# Nanobody design against an antibiotic biosynthesis monooxygenase

Target, an antibiotic biosynthesis monooxygenase from Pseudomonadota: MIVLIGHFRLPADNVEAARAPITSVVSATRLEAGCVKYAYAEDPDDAGLFHVSEVWTDKASLDAHFASAHMKQWQADRQVLGMLDREITAYTTSSAEKL

Starting binder, a nanobody (VHH): QVQLVESGGGLVQAGGSLRLSCTASGRTDSIIAYAWFRQAPGKERDRVSAINKFSDLTWYHDSVKGRFTISRDNAKNTVYLQMNSLKPEDTAVYYCAAVAPPSPGSDGVYNYWGQGTQVTVSS

Here is the predicted structure of the unmutated complex.
């Protein structure tokens, strides 16, 4: 499995305007084959900081996601909203254990 | 490569209107967003407005909200800035910019710029 962990920042004044675009990309992505988890969450103590967590079954599914129409839309939306400091790391995992 | 060419700048009296145009050429299919920036003498370049190429999502700087309107015509690869109720503080060089990410999934910046067009608002 592939796990994506990271963050991005939106100017605090643009967070409300981002709600519909974020809902749109998250809902469309969750319907993709190979999407196990897809979440953006605003940090409760740092306005405009969003934590990203995603889980994908394989690289082919992740590559298809990056080429999708809803991801192209989101790339444009986040530029219009003034996204900063985007940092996402992909981890290839060998196992998973529920705790 | 993308080329951006602005037009429509000039001298106008306070309270007047201007319409800027920016036409993109080259690999325009790679563009995902347009913006207008402006730079007054002695100031940093600031974003004035931005538009998504694929949706109606727009953004305006507070200093121009309600006075300026960004729009696009994708068939003509053109973005517009309608500037109404112009003030002397709107005097600047206006730049068209585009975001065209180099690969799928990468984040983009404004990586293509026009040469700029002068807007001068006299009192």
């Amino acid at each position: 499995m592939i796990v994506l962990i990271g963050h991005f920042r939106l100017p605090a004044d643009n967070v409300e305007a981002a709600r519909a675009p974020i809902t749109s990309v998250v809902s469309a992505t969750r319907l993709e084959a190979g999407c196990v988890k897809y979440a953006y969450a605003e940090d409760p103590d740092d306005a405009g900081l969003f934590h990203v967590s995603e889980v994908w079954t394989d690289k082919a599914s992740l590559d298809a996601h990056f080429a999708s129409a809803h991801m192209k839309q989101w790339q444009a939306d986040r530029q219009v909203l003034g996204m900063l400091d985007r940092e996402i790391t992909a981890y290839t995992t060998s196992s998973a254990e529920k705790l | 490569q993308v080329q951006l060419v602005e037009s429509g700048g000039g001298l106008v009296q306070a309270g007047g209107s201007l319409r800027l145009s920016c036409t993109a050429s080259g690999r325009t299919d790679s563009i995902i967003a347009y913006a207008w920036f402006r730079q007054a003498p002695g100031k940093e370049r600031d974003r004035v407005s931005a538009i998504n190429k694929f949706s109606d999502l727009t953004w305006y700087h507070d200093s121009v909200k309600g006075r300026f309107t960004i729009s696009r015509d994708n068939a003509k690869n053109t973005v517009y800035l309608q500037m109404n109720s112009l003030k002397p503080e709107d005097t600047a060089v206006y730049y068209c910019a585009a975001v065209a990410p180099p690969s799928p999934g990468s984040d983009g910046v404004y990586n293509y710029w026009g040469q700029g067009t002068q807007v001068t608002v006299s009192s």

Residues are numbered sequentially along each chain, rather than by an antibody scheme. All structures here, and all gains, losses and ties in binding, are computational estimates, not measurements.

The site centers on a target helix that includes Q75 to L81, and on the loop that follows it. In the starting model, binder I32 in CDR1 rests against target Q75 and A76, and CDR2 lies along A76, D77, V80 and L81. Framework R47 hydrogen-bonds to the backbone of target Q79 and V80. CDR3 reaches target F66, Q75, R78, Q79 and R86.

Each variant is compared with the parent sequence, meaning the best design up to that point. All substitutions are in the binder.

## 1. G108S

Variant G108S has a predicted affinity similar to that of the parent sequence. G108, in CDR3, forms a backbone hydrogen bond to target Q79, whereas serine only grazes Q75, R78 and Q79. The salt bridge from binder D107 to target R78 also disappears. The contacts do not explain why these losses cost so little. The parent is retained.

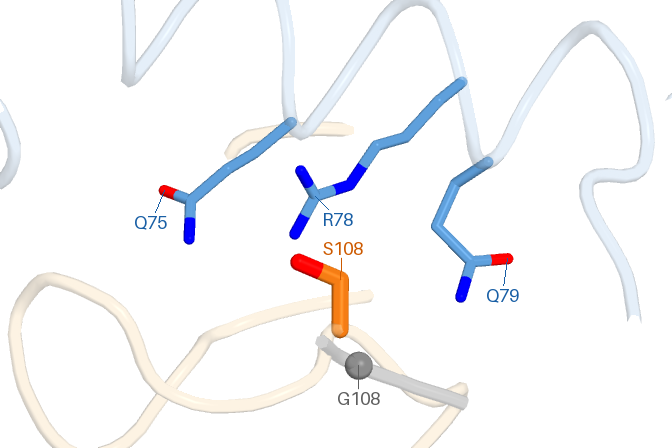
G108S near target Q75, R78 and Q79, with the old side chain in gray, the new one in orange and target residues in blue. Each close-up shows one of several predicted models, with close polar atoms joined by dashes; the text counts only contacts that most of the models share.

## 2. V109P

V109P seems, in the prediction, to leave affinity intact. This CDR3 valine has only marginal contact with target Q79, and proline has no consistent contact at all, so there is probably little to lose. Binder G105 gains a backbone hydrogen bond to target R78, with no net benefit. The substitution is not adopted.

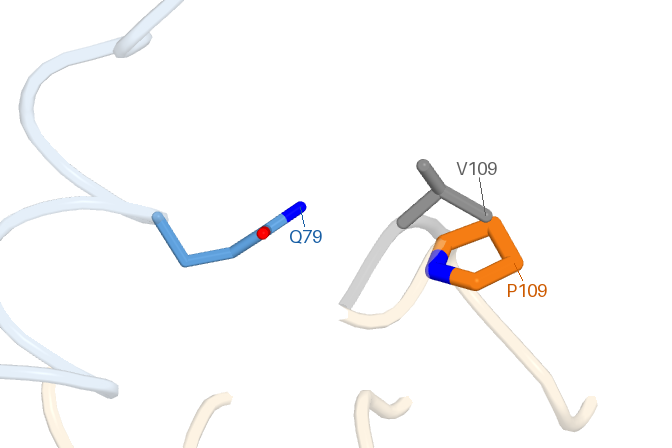
V109P shown with target Q79.

## 3. W59H

The binder bearing W59H is predicted to stick about as well as the parent. At this CDR2 position, both tryptophan and histidine lie against target V80, and histidine adds a hydrogen bond to target N14. The new bond may offset the smaller ring surface. W59 stays.

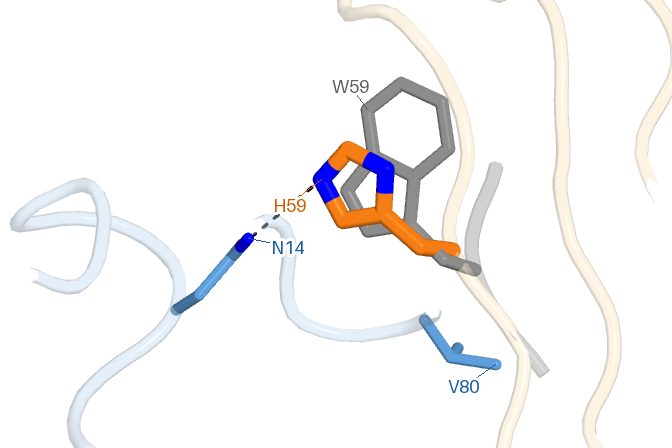
W59H beside target N14 and V80.

## 4. N52I+L57Q

Carrying N52I+L57Q, the binder is severely impaired in predicted binding. In the parent's CDR2, N52 touches target A76 and hydrogen-bonds to D77, while L57 covers D77, V80 and L81. The variant cannot be placed reliably on the target, so its contacts are unknown. Isoleucine cannot donate a side-chain hydrogen bond, and glutamine brings a polar group to a largely hydrophobic patch. Either could be responsible, and both are discarded.

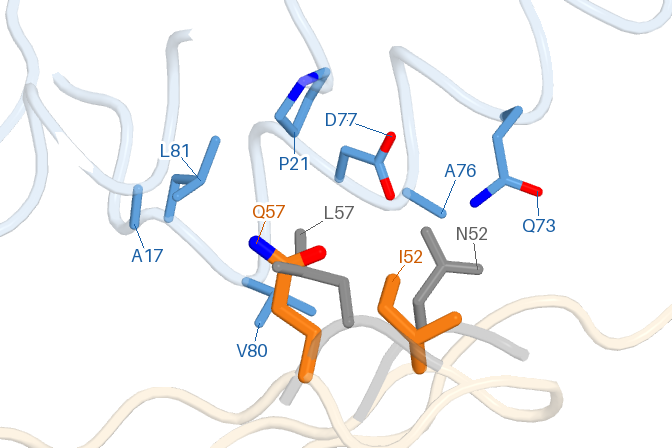
N52I+L57Q with target residues including A76, D77, V80 and L81.

## 5. N52F+G105R

N52F+G105R is computed to be strongly affinity-reducing, and yields no trustworthy model of the complex. Phenylalanine replaces the hydrogen-bond partner of target D77 with a bulky nonpolar ring. In CDR3, G105 skims target F66, Q75, R78 and R86, so arginine there could bring both crowding and charge repulsion. The two effects cannot be separated, and the parent stands.

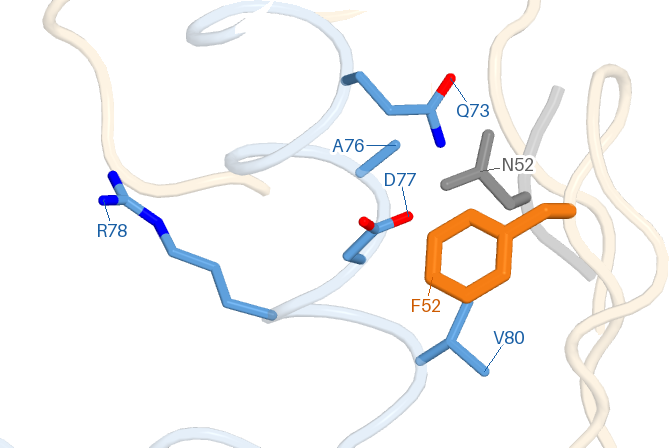
N52F near target Q73, A76, D77, R78 and V80.

## 6. N52G+L57G

The predicted effect of N52G+L57G is highly unfavorable for binding. Again, the binder's position is uncertain. The glycines remove the side chain that bonds to target D77 and the one that covers V80 and L81, and may also loosen CDR2. Added bulk cannot explain this result, which suggests that at least one of these side chains contributes directly. The pair is dropped.

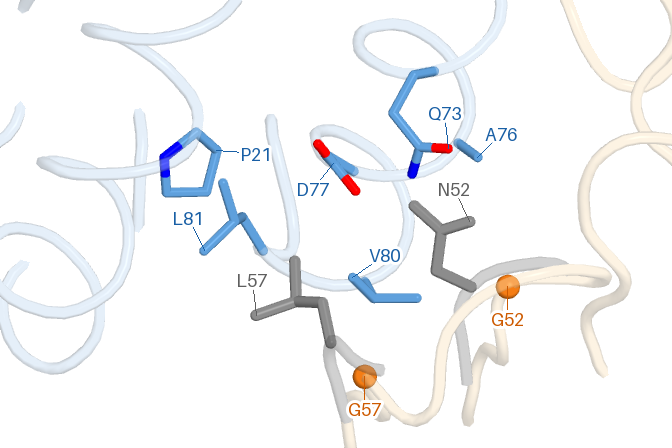
N52G+L57G with target residues including A76, D77, V80 and L81.

## 7. V99A+G105S

Variant V99A+G105S has a higher predicted affinity than the parent. Both positions are in CDR3. Alanine keeps the contact that V99 makes with target Q79, and S105, like glycine, only brushes Q75, R78 and R86.

The gains appear elsewhere: binder A33 now meets target Q79, W59 hydrogen-bonds to target N14, and the S103 backbone bonds to target Q75. A smaller residue at 99 may let the binder settle closer, or serine may reshape the loop, but neither is tested alone. This variant becomes the parent sequence.

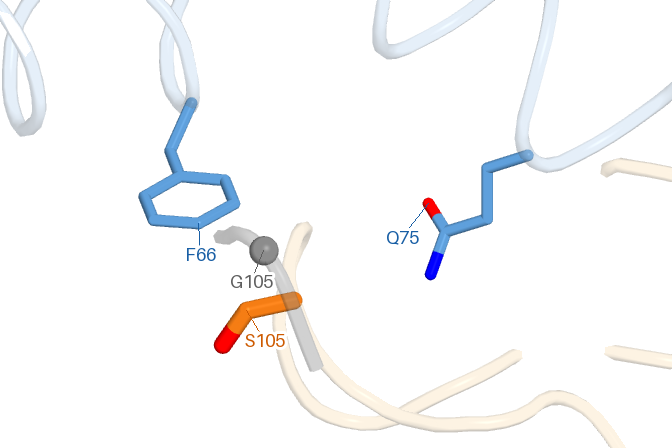
G105S shown with target F66 and Q75.

## 8. N52S+K53V+G108S

N52S+K53V+G108S seems to enhance predicted affinity greatly. S52 preserves the contact with target A76 and the hydrogen bond to D77, and also sits snugly against D77. Nearby, binder S55 gains its own bond to D77, and both F54 and S55 reach target Q73. The shorter serine may let CDR2 approach the helix more closely, offering the carboxylate two hydroxyl donors.

K53 has no consistent target contact, and valine just grazes A76. In CDR3, S108 contacts and hydrogen-bonds to target Q79, which glycine hardly reaches in this parent. G108S alone is neutral in the starting design, so any benefit probably depends on its surroundings. No single substitution can be credited, and all three are carried forward.

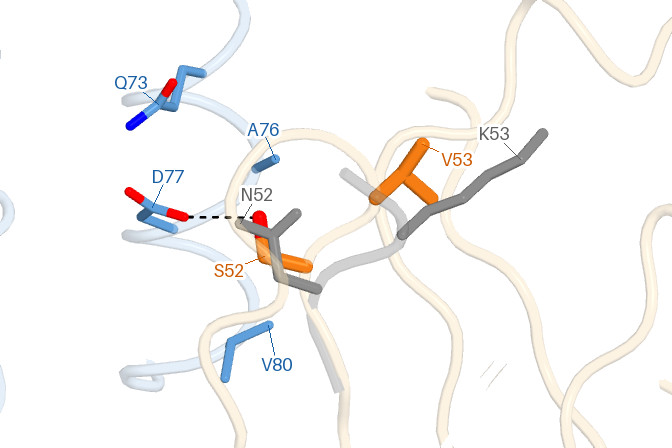
N52S+K53V near target Q73, A76, D77 and V80.

## 9. L57A

The binder bearing L57A is predicted to stick far less well than the parent. Leucine spans target P21, D77, V80 and L81, while alanine makes only glancing contact with D77 and V80. Binder V109 also loses its backbone hydrogen bond to target Q79, and a new contact from binder P104 to target F66 does not compensate. This isolated change suggests that the patch needs a sizeable hydrophobic side chain to cover it. L57 is kept.

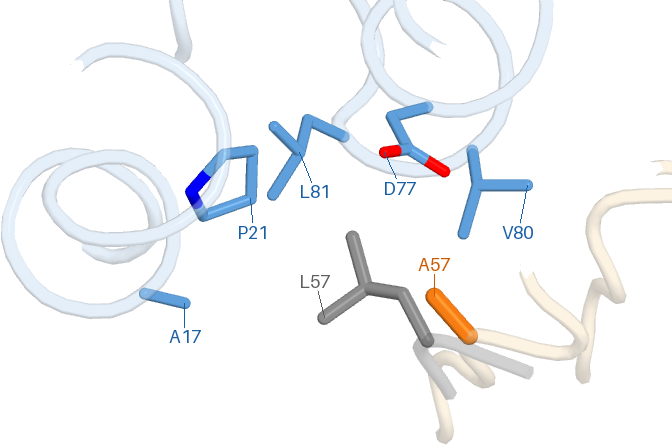
L57A with target A17, P21, D77, V80 and L81.

## 10. I32A

Carrying I32A, the binder is impaired in predicted binding. Isoleucine in CDR1 lies across target Q75 and A76, but alanine reaches only A76. Meanwhile, the backbone hydrogen bond of binder P104 moves from target R78 to R86. Reduced coverage of the helix is the likely cost, and the parent is unchanged.

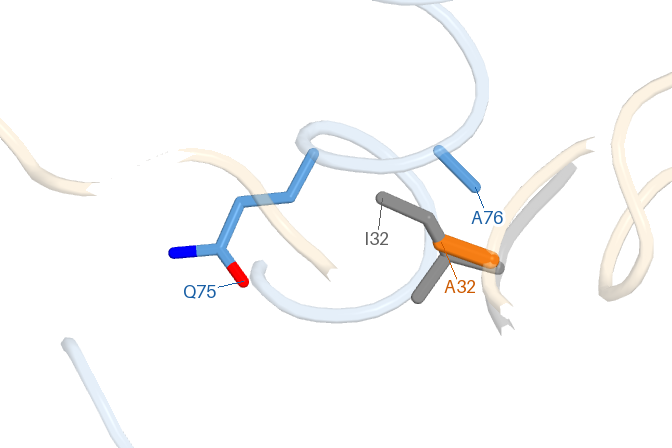
I32A beside target Q75 and A76.

## 11. I32V+F54L

I32V+F54L is computed to be strongly affinity-reducing. Valine, like alanine, keeps the contact with target A76 but loses Q75. In CDR2, F54 rests against target K72, Q73 and A76, and leucine retains only the first two. Each substitution gives up part of the same helix surface, so the losses may add up, although their shares are unknown. Neither is kept.

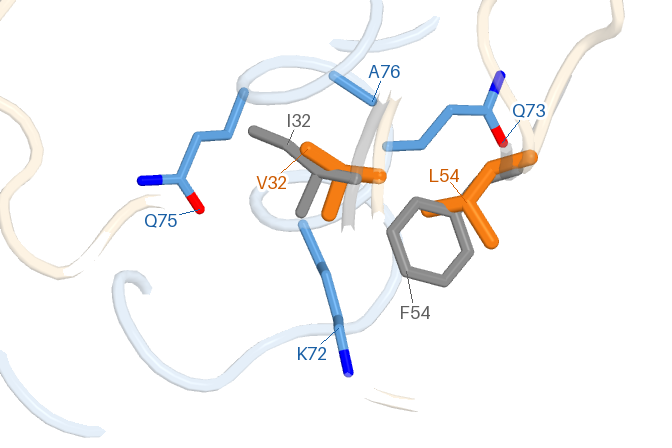
I32V+F54L with target K72, Q73, Q75 and A76.

## 12. I51L+F54Y+L57H

The predicted effect of I51L+F54Y+L57H is highly unfavorable for binding. CDR2 position 51 skims target V80 with either side chain. Y54 holds target K72 and Q73 but loses A76, and H57 retains only V80 from the leucine's patch. Binder S52 also loses its close fit against target D77. Given the L57A result, the more polar histidine is a plausible cause, though it is not isolated here. The variant is set aside.

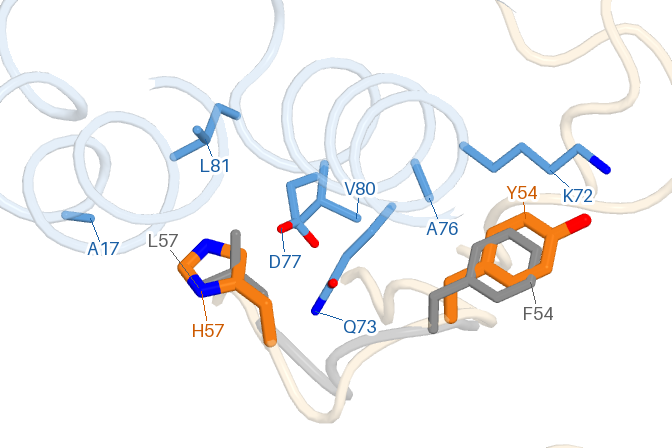
F54Y+L57H with target residues including K72, Q73, A76, V80 and L81.

## 13. S108V

Variant S108V has a lower predicted affinity than the parent. Valine still touches target Q79 but lacks the hydroxyl to hydrogen-bond with it. Binder F54 also loses contact with target A76, and P104 loses its backbone bond to target R78. In this background, a small polar residue appears to suit the position better than a branched nonpolar one. S108 remains.

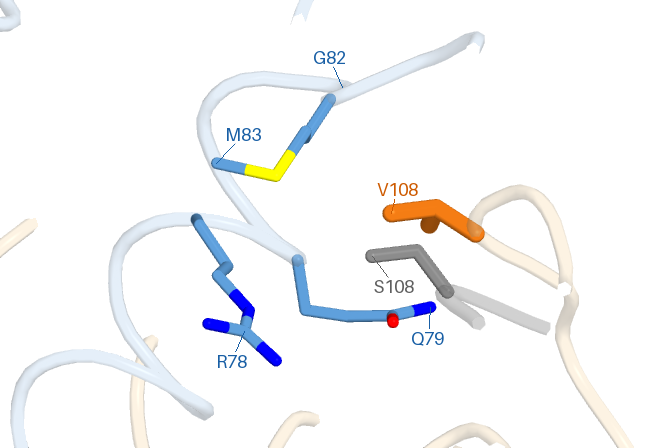
S108V near target R78, Q79, G82 and M83.

## 14. I32W+L57I+Y110L

I32W+L57I+Y110L seems to diminish predicted affinity sharply, leaving no dependable binding geometry. Tryptophan may be too large for the space over target Q75 and A76. Isoleucine is as hydrophobic as leucine but branches closer to the backbone, which may fit the V80 and L81 patch poorly. Y110L removes a CDR3 ring that lies against target Q79. The cause cannot be narrowed down, and the parent stands.

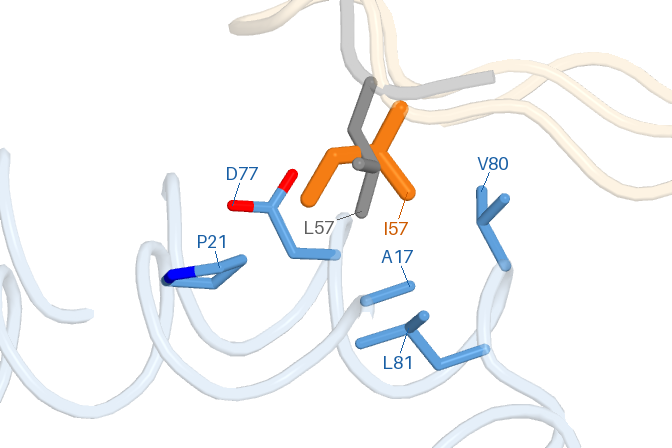
L57I with target A17, P21, D77, V80 and L81.

## 15. L57G+S105T+S106D

The binder bearing L57G+S105T+S106D is predicted to stick much more weakly than the parent. G57 keeps only a trace of contact with target V80. T105 preserves serine's backbone hydrogen bond to target R86 and, along with binder P104, gains contact with target F66. D106, like serine, only brushes target Q75 and R78, forming no salt bridge. Losing the leucine could account for the drop, as L57A suggests, and may mask any CDR3 effect. None of these is adopted.

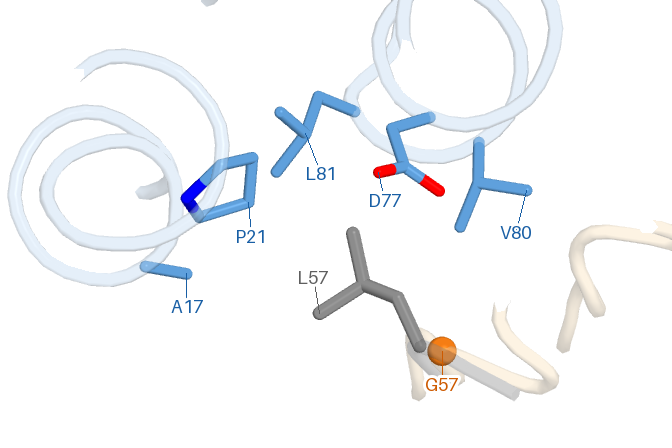
L57G with target A17, P21, D77, V80 and L81.

## 16. F54E

Carrying F54E, the binder is essentially unchanged in predicted binding. Glutamate maintains the contacts with target K72, Q73 and A76 and adds a salt bridge to K72, which may make up for the lost ring. An aromatic residue therefore appears unnecessary here. Contact with A76, which the leucine and tyrosine variants both lose, may matter more. With no clear gain, F54 stays.

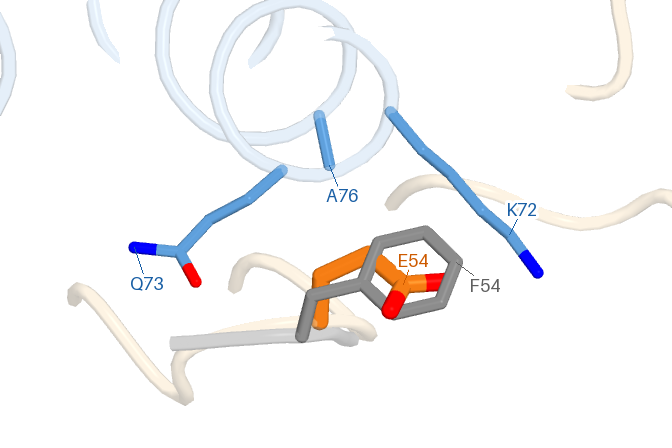
F54E beside target K72, Q73 and A76.

## 17. I51Q

I51Q is computed to be affinity-enhancing. Both side chains only graze target V80, so direct contact does not explain the gain. In CDR3, binder S106 forms new backbone-to-backbone hydrogen bonds with target D85 and R86. Binder S52 loses its close fit against target D77, and P104 loses its backbone bond to target R78. Glutamine may act indirectly, by altering how the binder's loops sit. The substitution is carried forward.

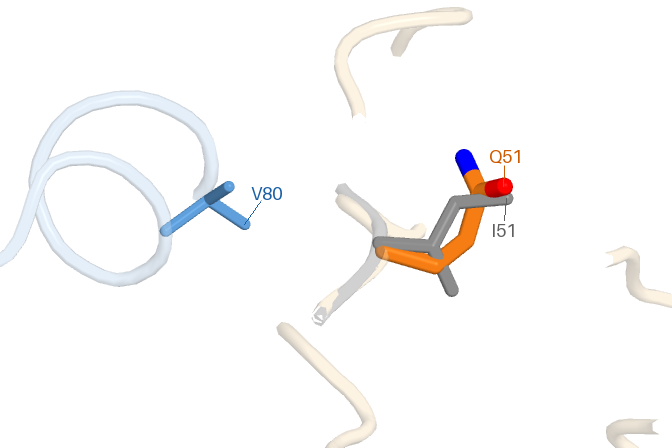
I51Q shown with target V80.

## Final design

The best design overall carries I51Q+N52S+K53V+V99A+G105S+G108S. It is predicted to bind far better than the starting nanobody, and its interface is modelled with confidence.

Final sequence: QVQLVESGGGLVQAGGSLRLSCTASGRTDSIIAYAWFRQAPGKERDRVSAQSVFSDLTWYHDSVKGRFTISRDNAKNTVYLQMNSLKPEDTAVYYCAAAAPPSPSSDSVYNYWGQGTQVTVSS

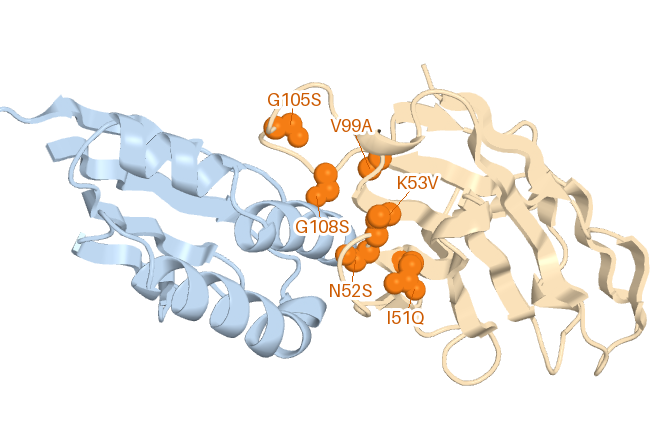
The whole final complex, with the target in pale blue, the binder in pale orange and side chains that differ from the start as orange spheres.

## What the target wants

The predictions favor hydrophobic coverage of the target helix, with small polar residues alongside. The clearest preference is for leucine at binder position 57, over target P21, D77, V80 and L81. Isoleucine at 32 covers target Q75 and A76. Position 54 accepts phenylalanine or glutamate, each spanning target K72, Q73 and A76, and position 59 accepts tryptophan or histidine near target N14.

At target D77, the favored arrangement has small hydrogen-bond donors, binder S52 and S55. Target Q79 is surrounded by binder I32, A33, A99, S108, V109 and Y110. Beyond the helix, CDR3 pairs backbone to backbone with the target loop, through S106 with D85 and R86 and through S108 with M83. The S108 hydroxyl also bonds to the target backbone. Glutamine at 51 is favored, apparently for an indirect effect.

The predictions argue against shortening L57 or I32, and against replacing S108 with valine. They also disfavor nonpolar residues or glycine at 52, though that evidence comes only from combined substitutions. An added hydrogen bond or salt bridge is not enough by itself: the modelled gains come with new contacts away from the substituted positions, while the hydrophobic cover stays in place.